# A three-helix minibinder on a histidine kinase domain

The starting design was a 91-residue minibinder of three helices, lying along the helices of a bacterial histidine kinase dimerization/phospho-acceptor domain-containing protein. All structures and changes in binding described here were computed, and none was confirmed by measurement.

Target sequence: SLGELTAGIAHEIQNPLNFVNNFSELNVELIEELKGIRKKVEGDRIQGIGNREQEEEILNDIRENSEKINHHGQRAASIVKGMLQHSRS

Starting binder sequence: STELIIEIIALAEAALDLVEEQIKKVKGKDEFKKVLENLKKAAEYLEEAIKLLKELLIEDGVDEKDFEKEIEKLKKEIKKEQEKEEKKANQ

Predicted complex (target, then binder):
Amino acid sequence: SLGELTAGIAHEIQNPLNFVNNFSELNVELIEELKGIRKKVEGDRIQGIGNREQEEEILNDIRENSEKINHHGQRAASIVKGMLQHSRS
Amino acid sequence: STELIIEIIALAEAALDLVEEQIKKVKGKDEFKKVLENLKKAAEYLEEAIKLLKELLIEDGVDEKDFEKEIEKLKKEIKKEQEKEEKKANQ
Repeated sequence: SLGELTAGIAHEIQNPLNFVNNFSELNVELIEELKGIRKKVEGDRIQGIGNREQEEEILNDIRENSEKINHHGQRAASIVKGMLQHSRS
Repeated sequence: STELIIEIIALAEAALDLVEEQIKKVKGKDEFKKVLENLKKAAEYLEEAIKLLKELLIEDGVDEKDFEKEIEKLKKEIKKEQEKEEKKANQ
């Protein structure tokens, strides 16, 4: 009974953790892209205005991903909390 | 742009704190070994993102003491929001 409950909880935790991992990995990739764009701007003044808009779009994507990371991190934390409370009783 | 980067760092640090709290709670429990591995991977990605974003702020000439203070202020606000959402979910 406890073993069946623990396996079910471990399965439930995987979903929000997959979201946390995927968005966190994506954010690292987006930050690296942002750094690449900044290097181009330093070497080409004419592209500066267009690249500023691209930087802002990437930053907004990173921010949105970060909100999703927090949401799913909170989901995972709530599931772990419930697991620990159940096993103590 | 600087304000947005600081906000993203604060969000990432708040998430890292959540992940590290869960690591402590599940560490040493064999039935959660896979969960622990995923939590550690999440922590690694979050730490790398924070490092890279702070490097960008330094490259932009933002004083480290200044952005660390602002990050901490925003983290406290984010954690208050997390507590509110947790209470709503438990109702």

Binder helix 1 ran from target L59 to L84, and helix 2 from target I13 to R38. Helix 3 touched target N70, Q74 and K81. Each round mutated the template, meaning the best design so far.

## The long faces of helices 1 and 2

Round 1 combined S to D at position 1, N to H at position 38 and Y to L at position 45. If these mutations were made, binding would probably be severely compromised. Binder N38 had hydrogen-bonded to target Q14 and N21, and binder Y45 had covered target S24, E25 and V28, while position 1 was marginal. The variant had no reliable pose, so the cause remained open.

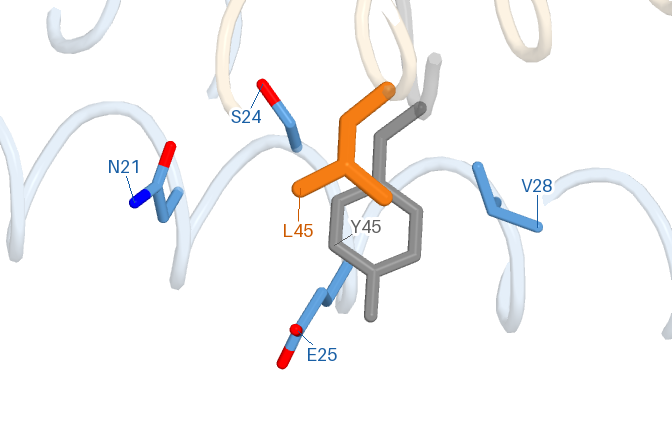
Y to L at position 45 near target N21, S24, E25 and V28, with the old side chain gray, the new one orange and the target blue. Dashes in these pictures mark polar contacts in a single prediction; a bond that most other predictions lack is treated as absent in the text.

Round 2 changed L to N at position 4, Q to W at position 22 and D to E at position 60. The variant was predicted to engage the target far less strongly than the template, and could not be placed with confidence. The original residues had met target L59 and R63, A77, and R38, respectively. Lost hydrophobic packing or crowding by tryptophan may have been responsible.

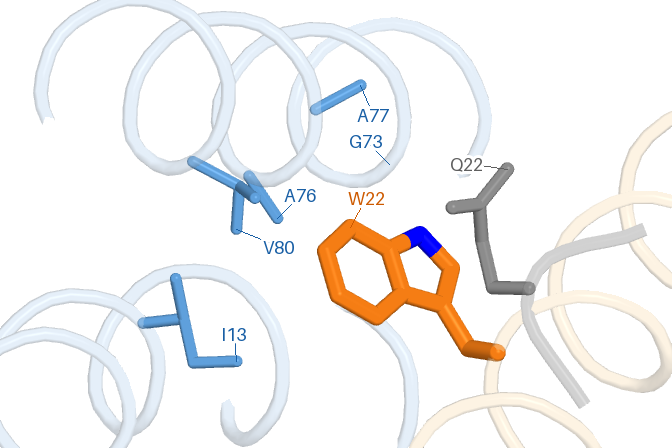
Q to W at position 22 among target I13, G73, A76, A77 and V80.

Round 3 introduced L to A at position 18, E to H at position 31 and L to R at position 53. The modelled hold on the target loosened greatly, leaving no dependable pose. Binder L18 had grazed target G73 and E31 had rested on target T6. Binder L53 had packed against target I31, a nonpolar partner plausibly ill suited to arginine.

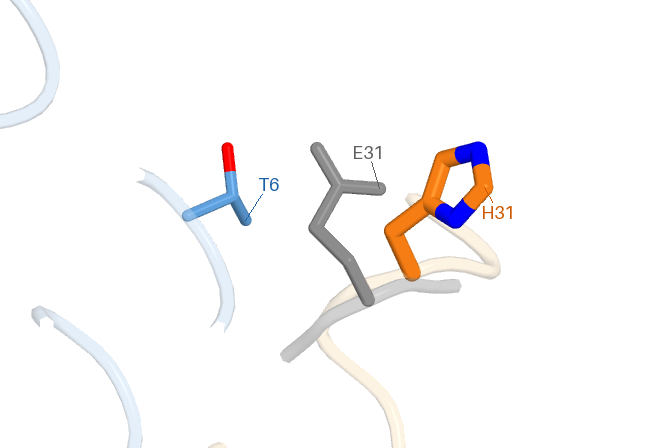
E to H at position 31 beside target T6, laid onto the template's pose.

Round 4 changed I to Q at position 8, K to H at position 34 and A to S at position 42. What this produced was much weaker predicted binding, again without a trustworthy pose. Binder K34 had been peripheral and A42 had a backbone hydrogen bond with target N21. Binder I8 had nestled among target L59, I62 and R63, making polar glutamine there a reasonable suspect.

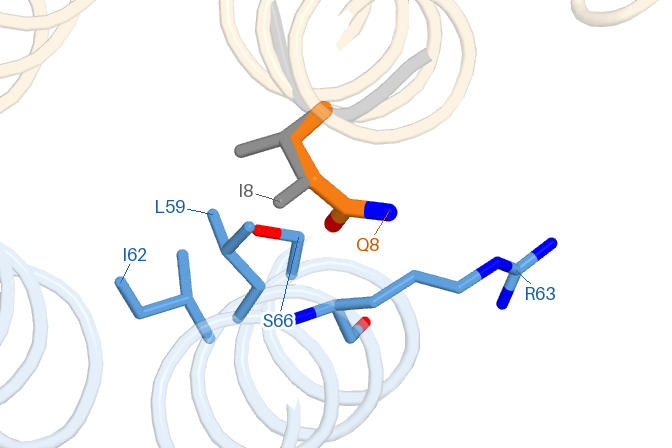
I to Q at position 8 near target L59, I62, R63 and S66, laid onto the template's pose.

## Packing sites and their polar neighbours

Round 5 paired L to F at position 11 with K to I at position 41. Checked computationally, the pair looked like a downgrade. Phenylalanine kept leucine's contacts with target R63 and S66 and reached E67, but the backbone hydrogen bond with target N70 disappeared. Position 41 stayed marginal. The ring may have fitted this polar surface poorly.

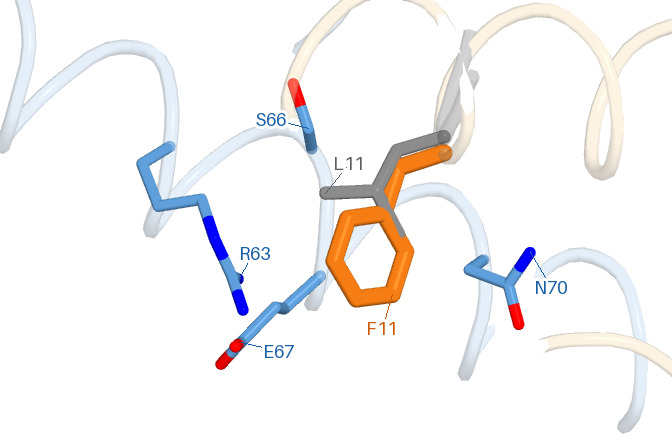
L to F at position 11 against target R63, S66, E67 and N70.

Round 6 changed K to Y at position 34 and N to P at position 38. These mutations would probably impair binding severely. Tyrosine only brushed target A10. Proline still touched target L17 but made neither of asparagine's hydrogen bonds, to target Q14 and N21. Lacking a backbone NH, it may also have distorted helix 2.

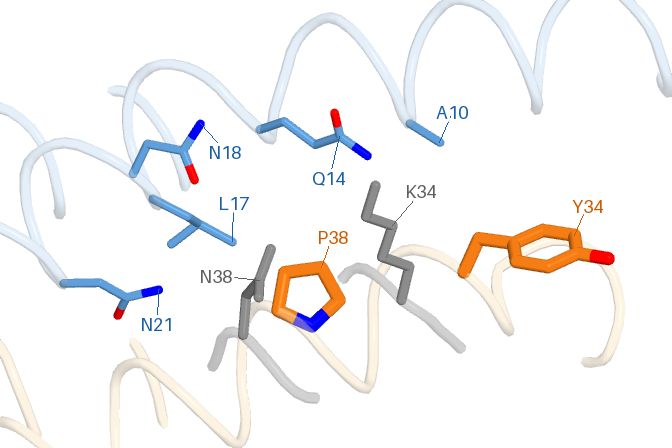
N to P at position 38 and K to Y at position 34, with target A10, Q14, L17 and N21.

Round 7 combined L to F at position 18, E to K at position 55 and E to R at position 86. The variant engaged the target less strongly in the model. Phenylalanine packed more fully, on target G73, Q74 and A77. However, the charge reversals removed the salt bridges from binder E55 to target K35 and from binder E86 to target K81, which may have outweighed that packing.

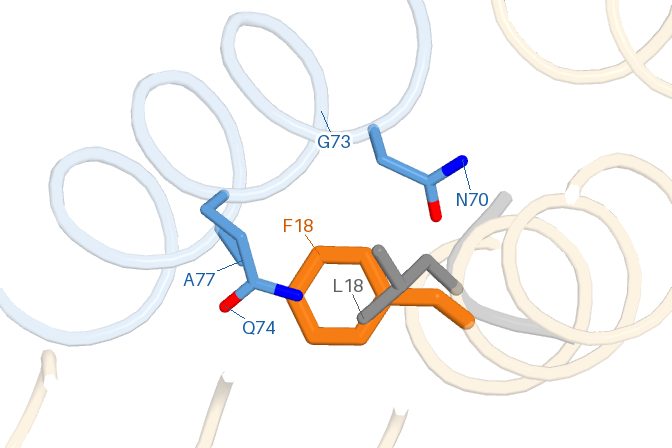
L to F at position 18 beside target N70, G73, Q74 and A77.

Round 8 shortened I to V at position 8 and E to D at position 86. The predicted hold loosened sharply. Valine retained target I62 and R63 but no longer reached L59, and aspartate traded the bridge to target K81 for a hydrogen bond to Q74. Together with round 4, this suggested that position 8 needed isoleucine's full nonpolar reach, though neither round isolated it.

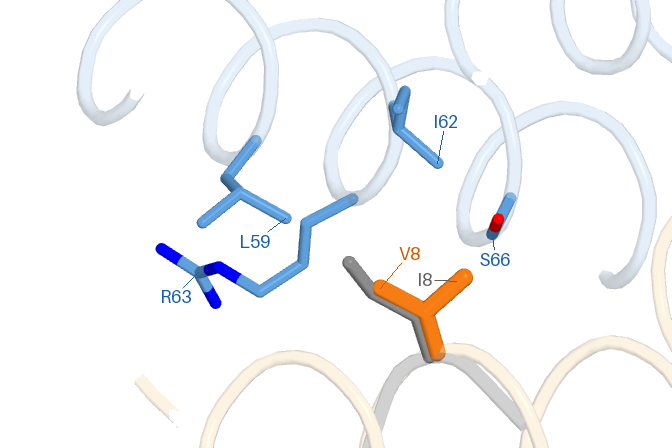
I to V at position 8 with target L59, I62, R63 and S66.

## The flanks of helices 2 and 3

Round 9 changed N to D at position 38 and Q to N at position 82. The result was tighter predicted binding, and this variant became the template. Aspartate kept the packing on target L17 and the backbone hydrogen bond with N21, but gave up the bond to Q14. At position 82, the shorter amide hydrogen-bonded to target Q74 instead of N70. These exchanges did not clearly explain the gain.

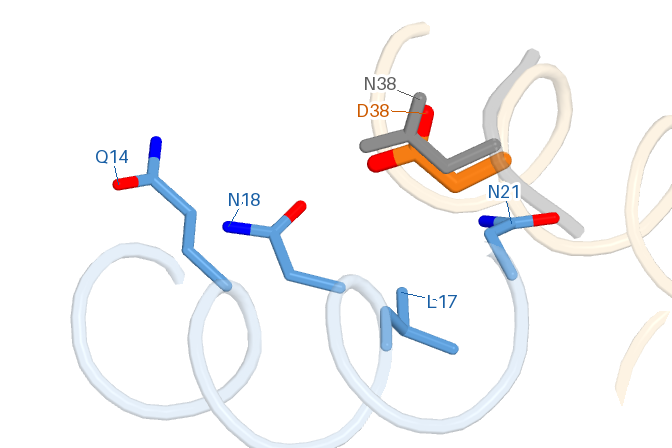
N to D at position 38 near target Q14, L17, N18 and N21.

Round 10 introduced D to E at position 38, L to I at position 39 and I to L at position 78. In silico, the set looked like a step down. Positions 38 and 39 both still touched target L17, and glutamate hydrogen-bonded to target N21, although no longer through the backbone. Position 78 lost its faint contact with target N70. The added length at 38 or β-branching at 39 may have disturbed a close fit.

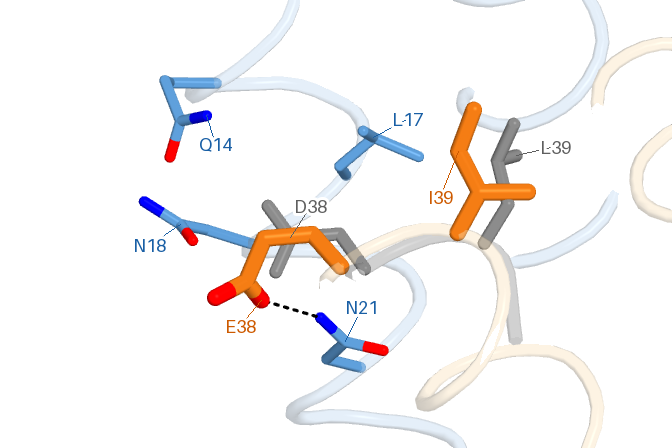
D to E at position 38 and L to I at position 39, with target Q14, L17, N18 and N21.

Round 11 changed L to D at position 52 and E to K at position 70. These mutations would probably improve binding, and both were carried forward. Aspartate preserved leucine's contact with target I31 and formed a salt bridge to target K35, despite lying near acidic target E32. Binder E55 lost its own bridge to that lysine, and position 70 had no lasting target contact. A polar residue may have suited this charged rim better than leucine.

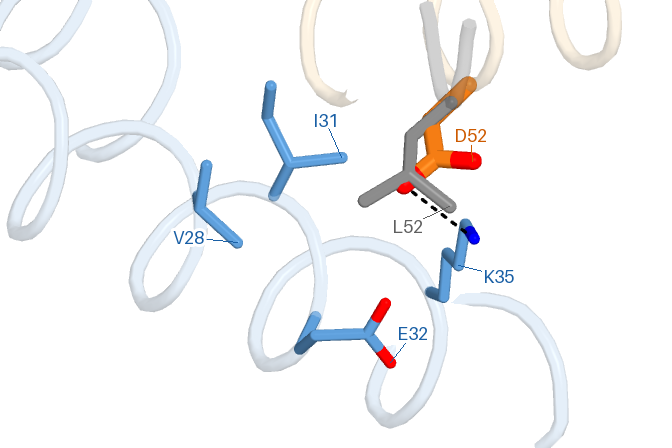
L to D at position 52 among target V28, I31, E32 and K35.

## Charged edges and nearby nonpolar contacts

Round 12 paired E to D at position 7 with L to S at position 18. The variant was predicted to engage the target far less strongly. Aspartate maintained the salt bridge to target R63. Binder L18 had packed on target G73, Q74 and A77 in this template, whereas serine hardly reached them. Small target side chains probably left a space that the binder needed to fill, consistent with round 3.

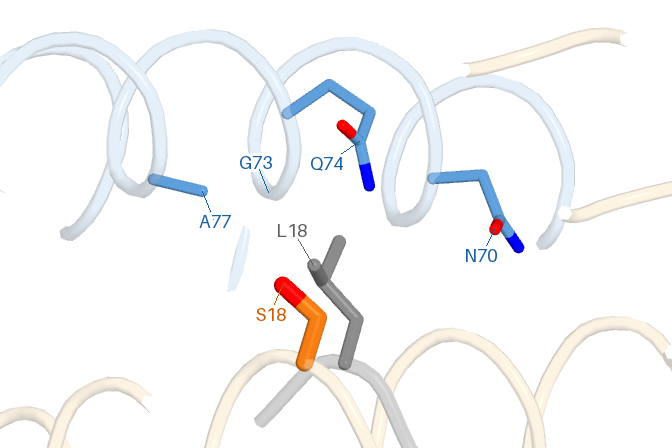
L to S at position 18 facing target N70, G73, Q74 and A77.

Round 13 changed E to T at position 7 and Y to L at position 45. The computed hold was essentially unchanged, and the template stayed. Threonine lost the bridge to target R63 but also escaped the like charge of target E67. Leucine kept target S24 and E25 without reaching V28, while binder K41 gained a bridge to target E25. Leucine at 45 was thus unlikely to explain round 1 alone.

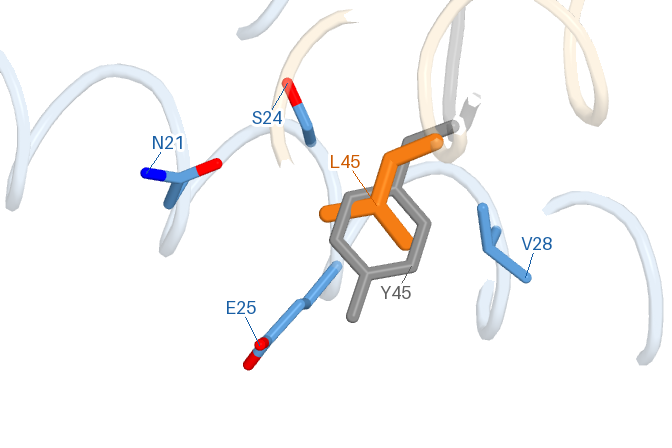
Y to L at position 45 over target N21, S24, E25 and V28.

Round 14 changed E to N at position 31 and D to R at position 52. This produced about the same predicted binding, so neither mutation was kept. Position 31 had no persistent contact before or after. Arginine still touched target I31, added V28, and bridged to target E32 instead of K35. With an acid and a base close together, this rim apparently accepted either charge.

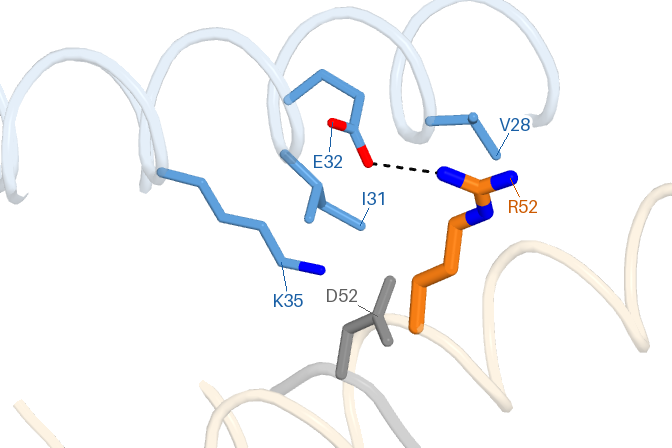
D to R at position 52 among target V28, I31, E32 and K35.

## Helix ends and the connecting loop

Round 15 combined Q to V at position 22, K to E at position 34 and L to M at position 56. Computationally, this looked like an upgrade, and it became the template. Valine kept the contact with target A77, offering a nonpolar partner for its methyl group. Flexible methionine spanned target L34, K35 and R38, where leucine had missed K35. Position 34 stayed clear of the target, while binder E31 gained contacts with target T6 and A7. No mutation could be credited individually.

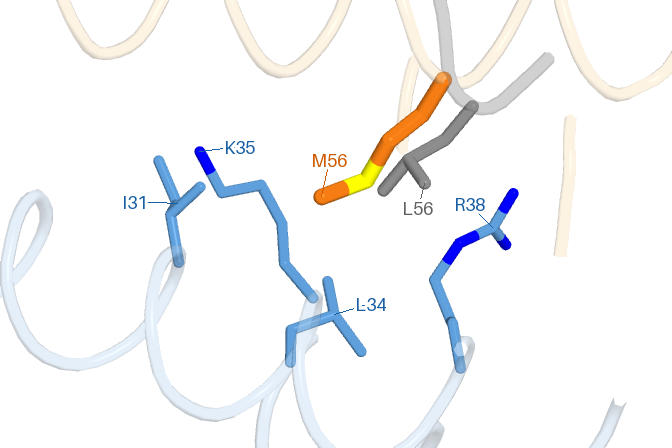
L to M at position 56 against target I31, L34, K35 and R38.

Round 16 paired Y to L at position 45 with A to I at position 49. These mutations would probably leave binding about where it was, and the template stayed. Leucine again let go of target V28. Isoleucine packed on target S24, N27, V28 and I31, where alanine had only skimmed I31. Losses elsewhere, including binder L11's backbone bond with target N70, may have offset this.

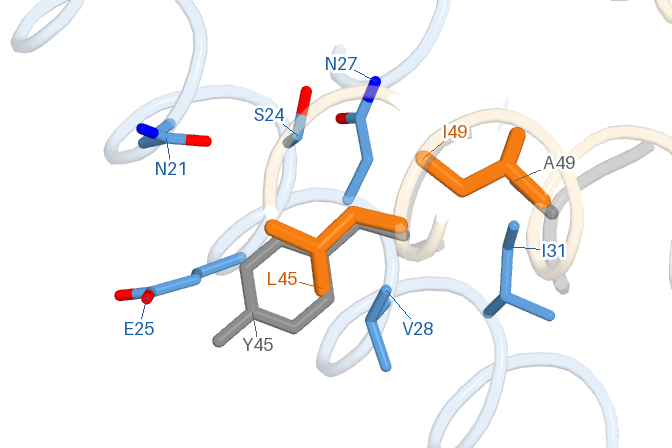
Y to L at position 45 and A to I at position 49, with target S24, E25, N27, V28 and I31.

Round 17 changed E to P at position 31 and A to I at position 49. The variant was predicted to engage the target about as strongly as the template, which was retained. Proline touched target T6 but lost glutamate's hydrogen bond to it and the contact with target A7. Isoleucine packed as in the previous round, while binder L46 lost target I69. Filling position 49 again brought no net benefit.

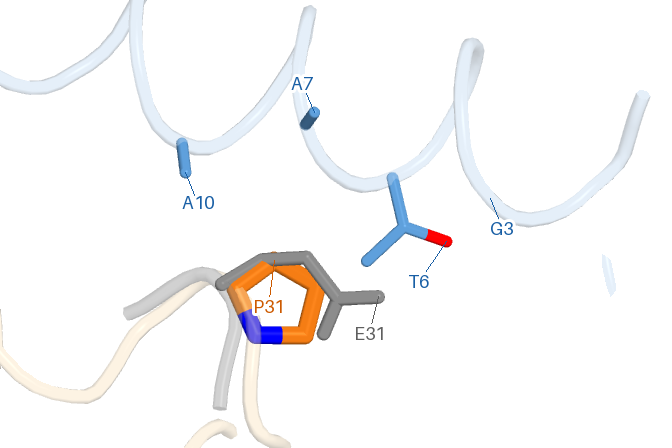
E to P at position 31 near target G3, T6, A7 and A10.

## The interface as a whole

The best design came from round 15 and carried the mutations of rounds 9, 11 and 15. It had a confidently modelled interface and was predicted to bind far better than the starting design.

Final binder sequence: STELIIEIIALAEAALDLVEEVIKKVKGKDEFKEVLEDLKKAAEYLEEAIKDLKEMLIEDGVDEKDFEKKIEKLKKEIKKENEKEEKKANQ

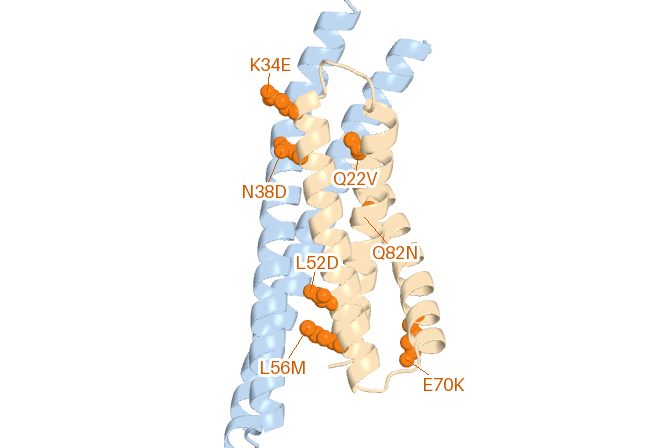
The final complex, with the target pale blue, the binder pale orange and side chains that differ from the start as orange spheres.

Because mutations came in groups, preferences at single positions remained inferences. The predictions favored aliphatic residues along binder helix 1: L4 and I8 at target L59 and R63, L11 at target S66, L18 at target G73, and V22 at target A77. Binder F32, V35 and L39 covered target I9, I13 and L17, while binder L53 and M56 met target I31 and L34.

Among polar sites, the predictions favored a short acid at binder position 38 by target N21, a short amide at 82 by target N70 and Q74, and either charge at 52. Binder positions 7, 31, 45 and 49 tolerated some variation. The changes to avoid, on the same predictions, were smaller or polar residues at 8 and 18, proline or longer side chains at 38, phenylalanine at 11, and joint charge reversal at 55 and 86.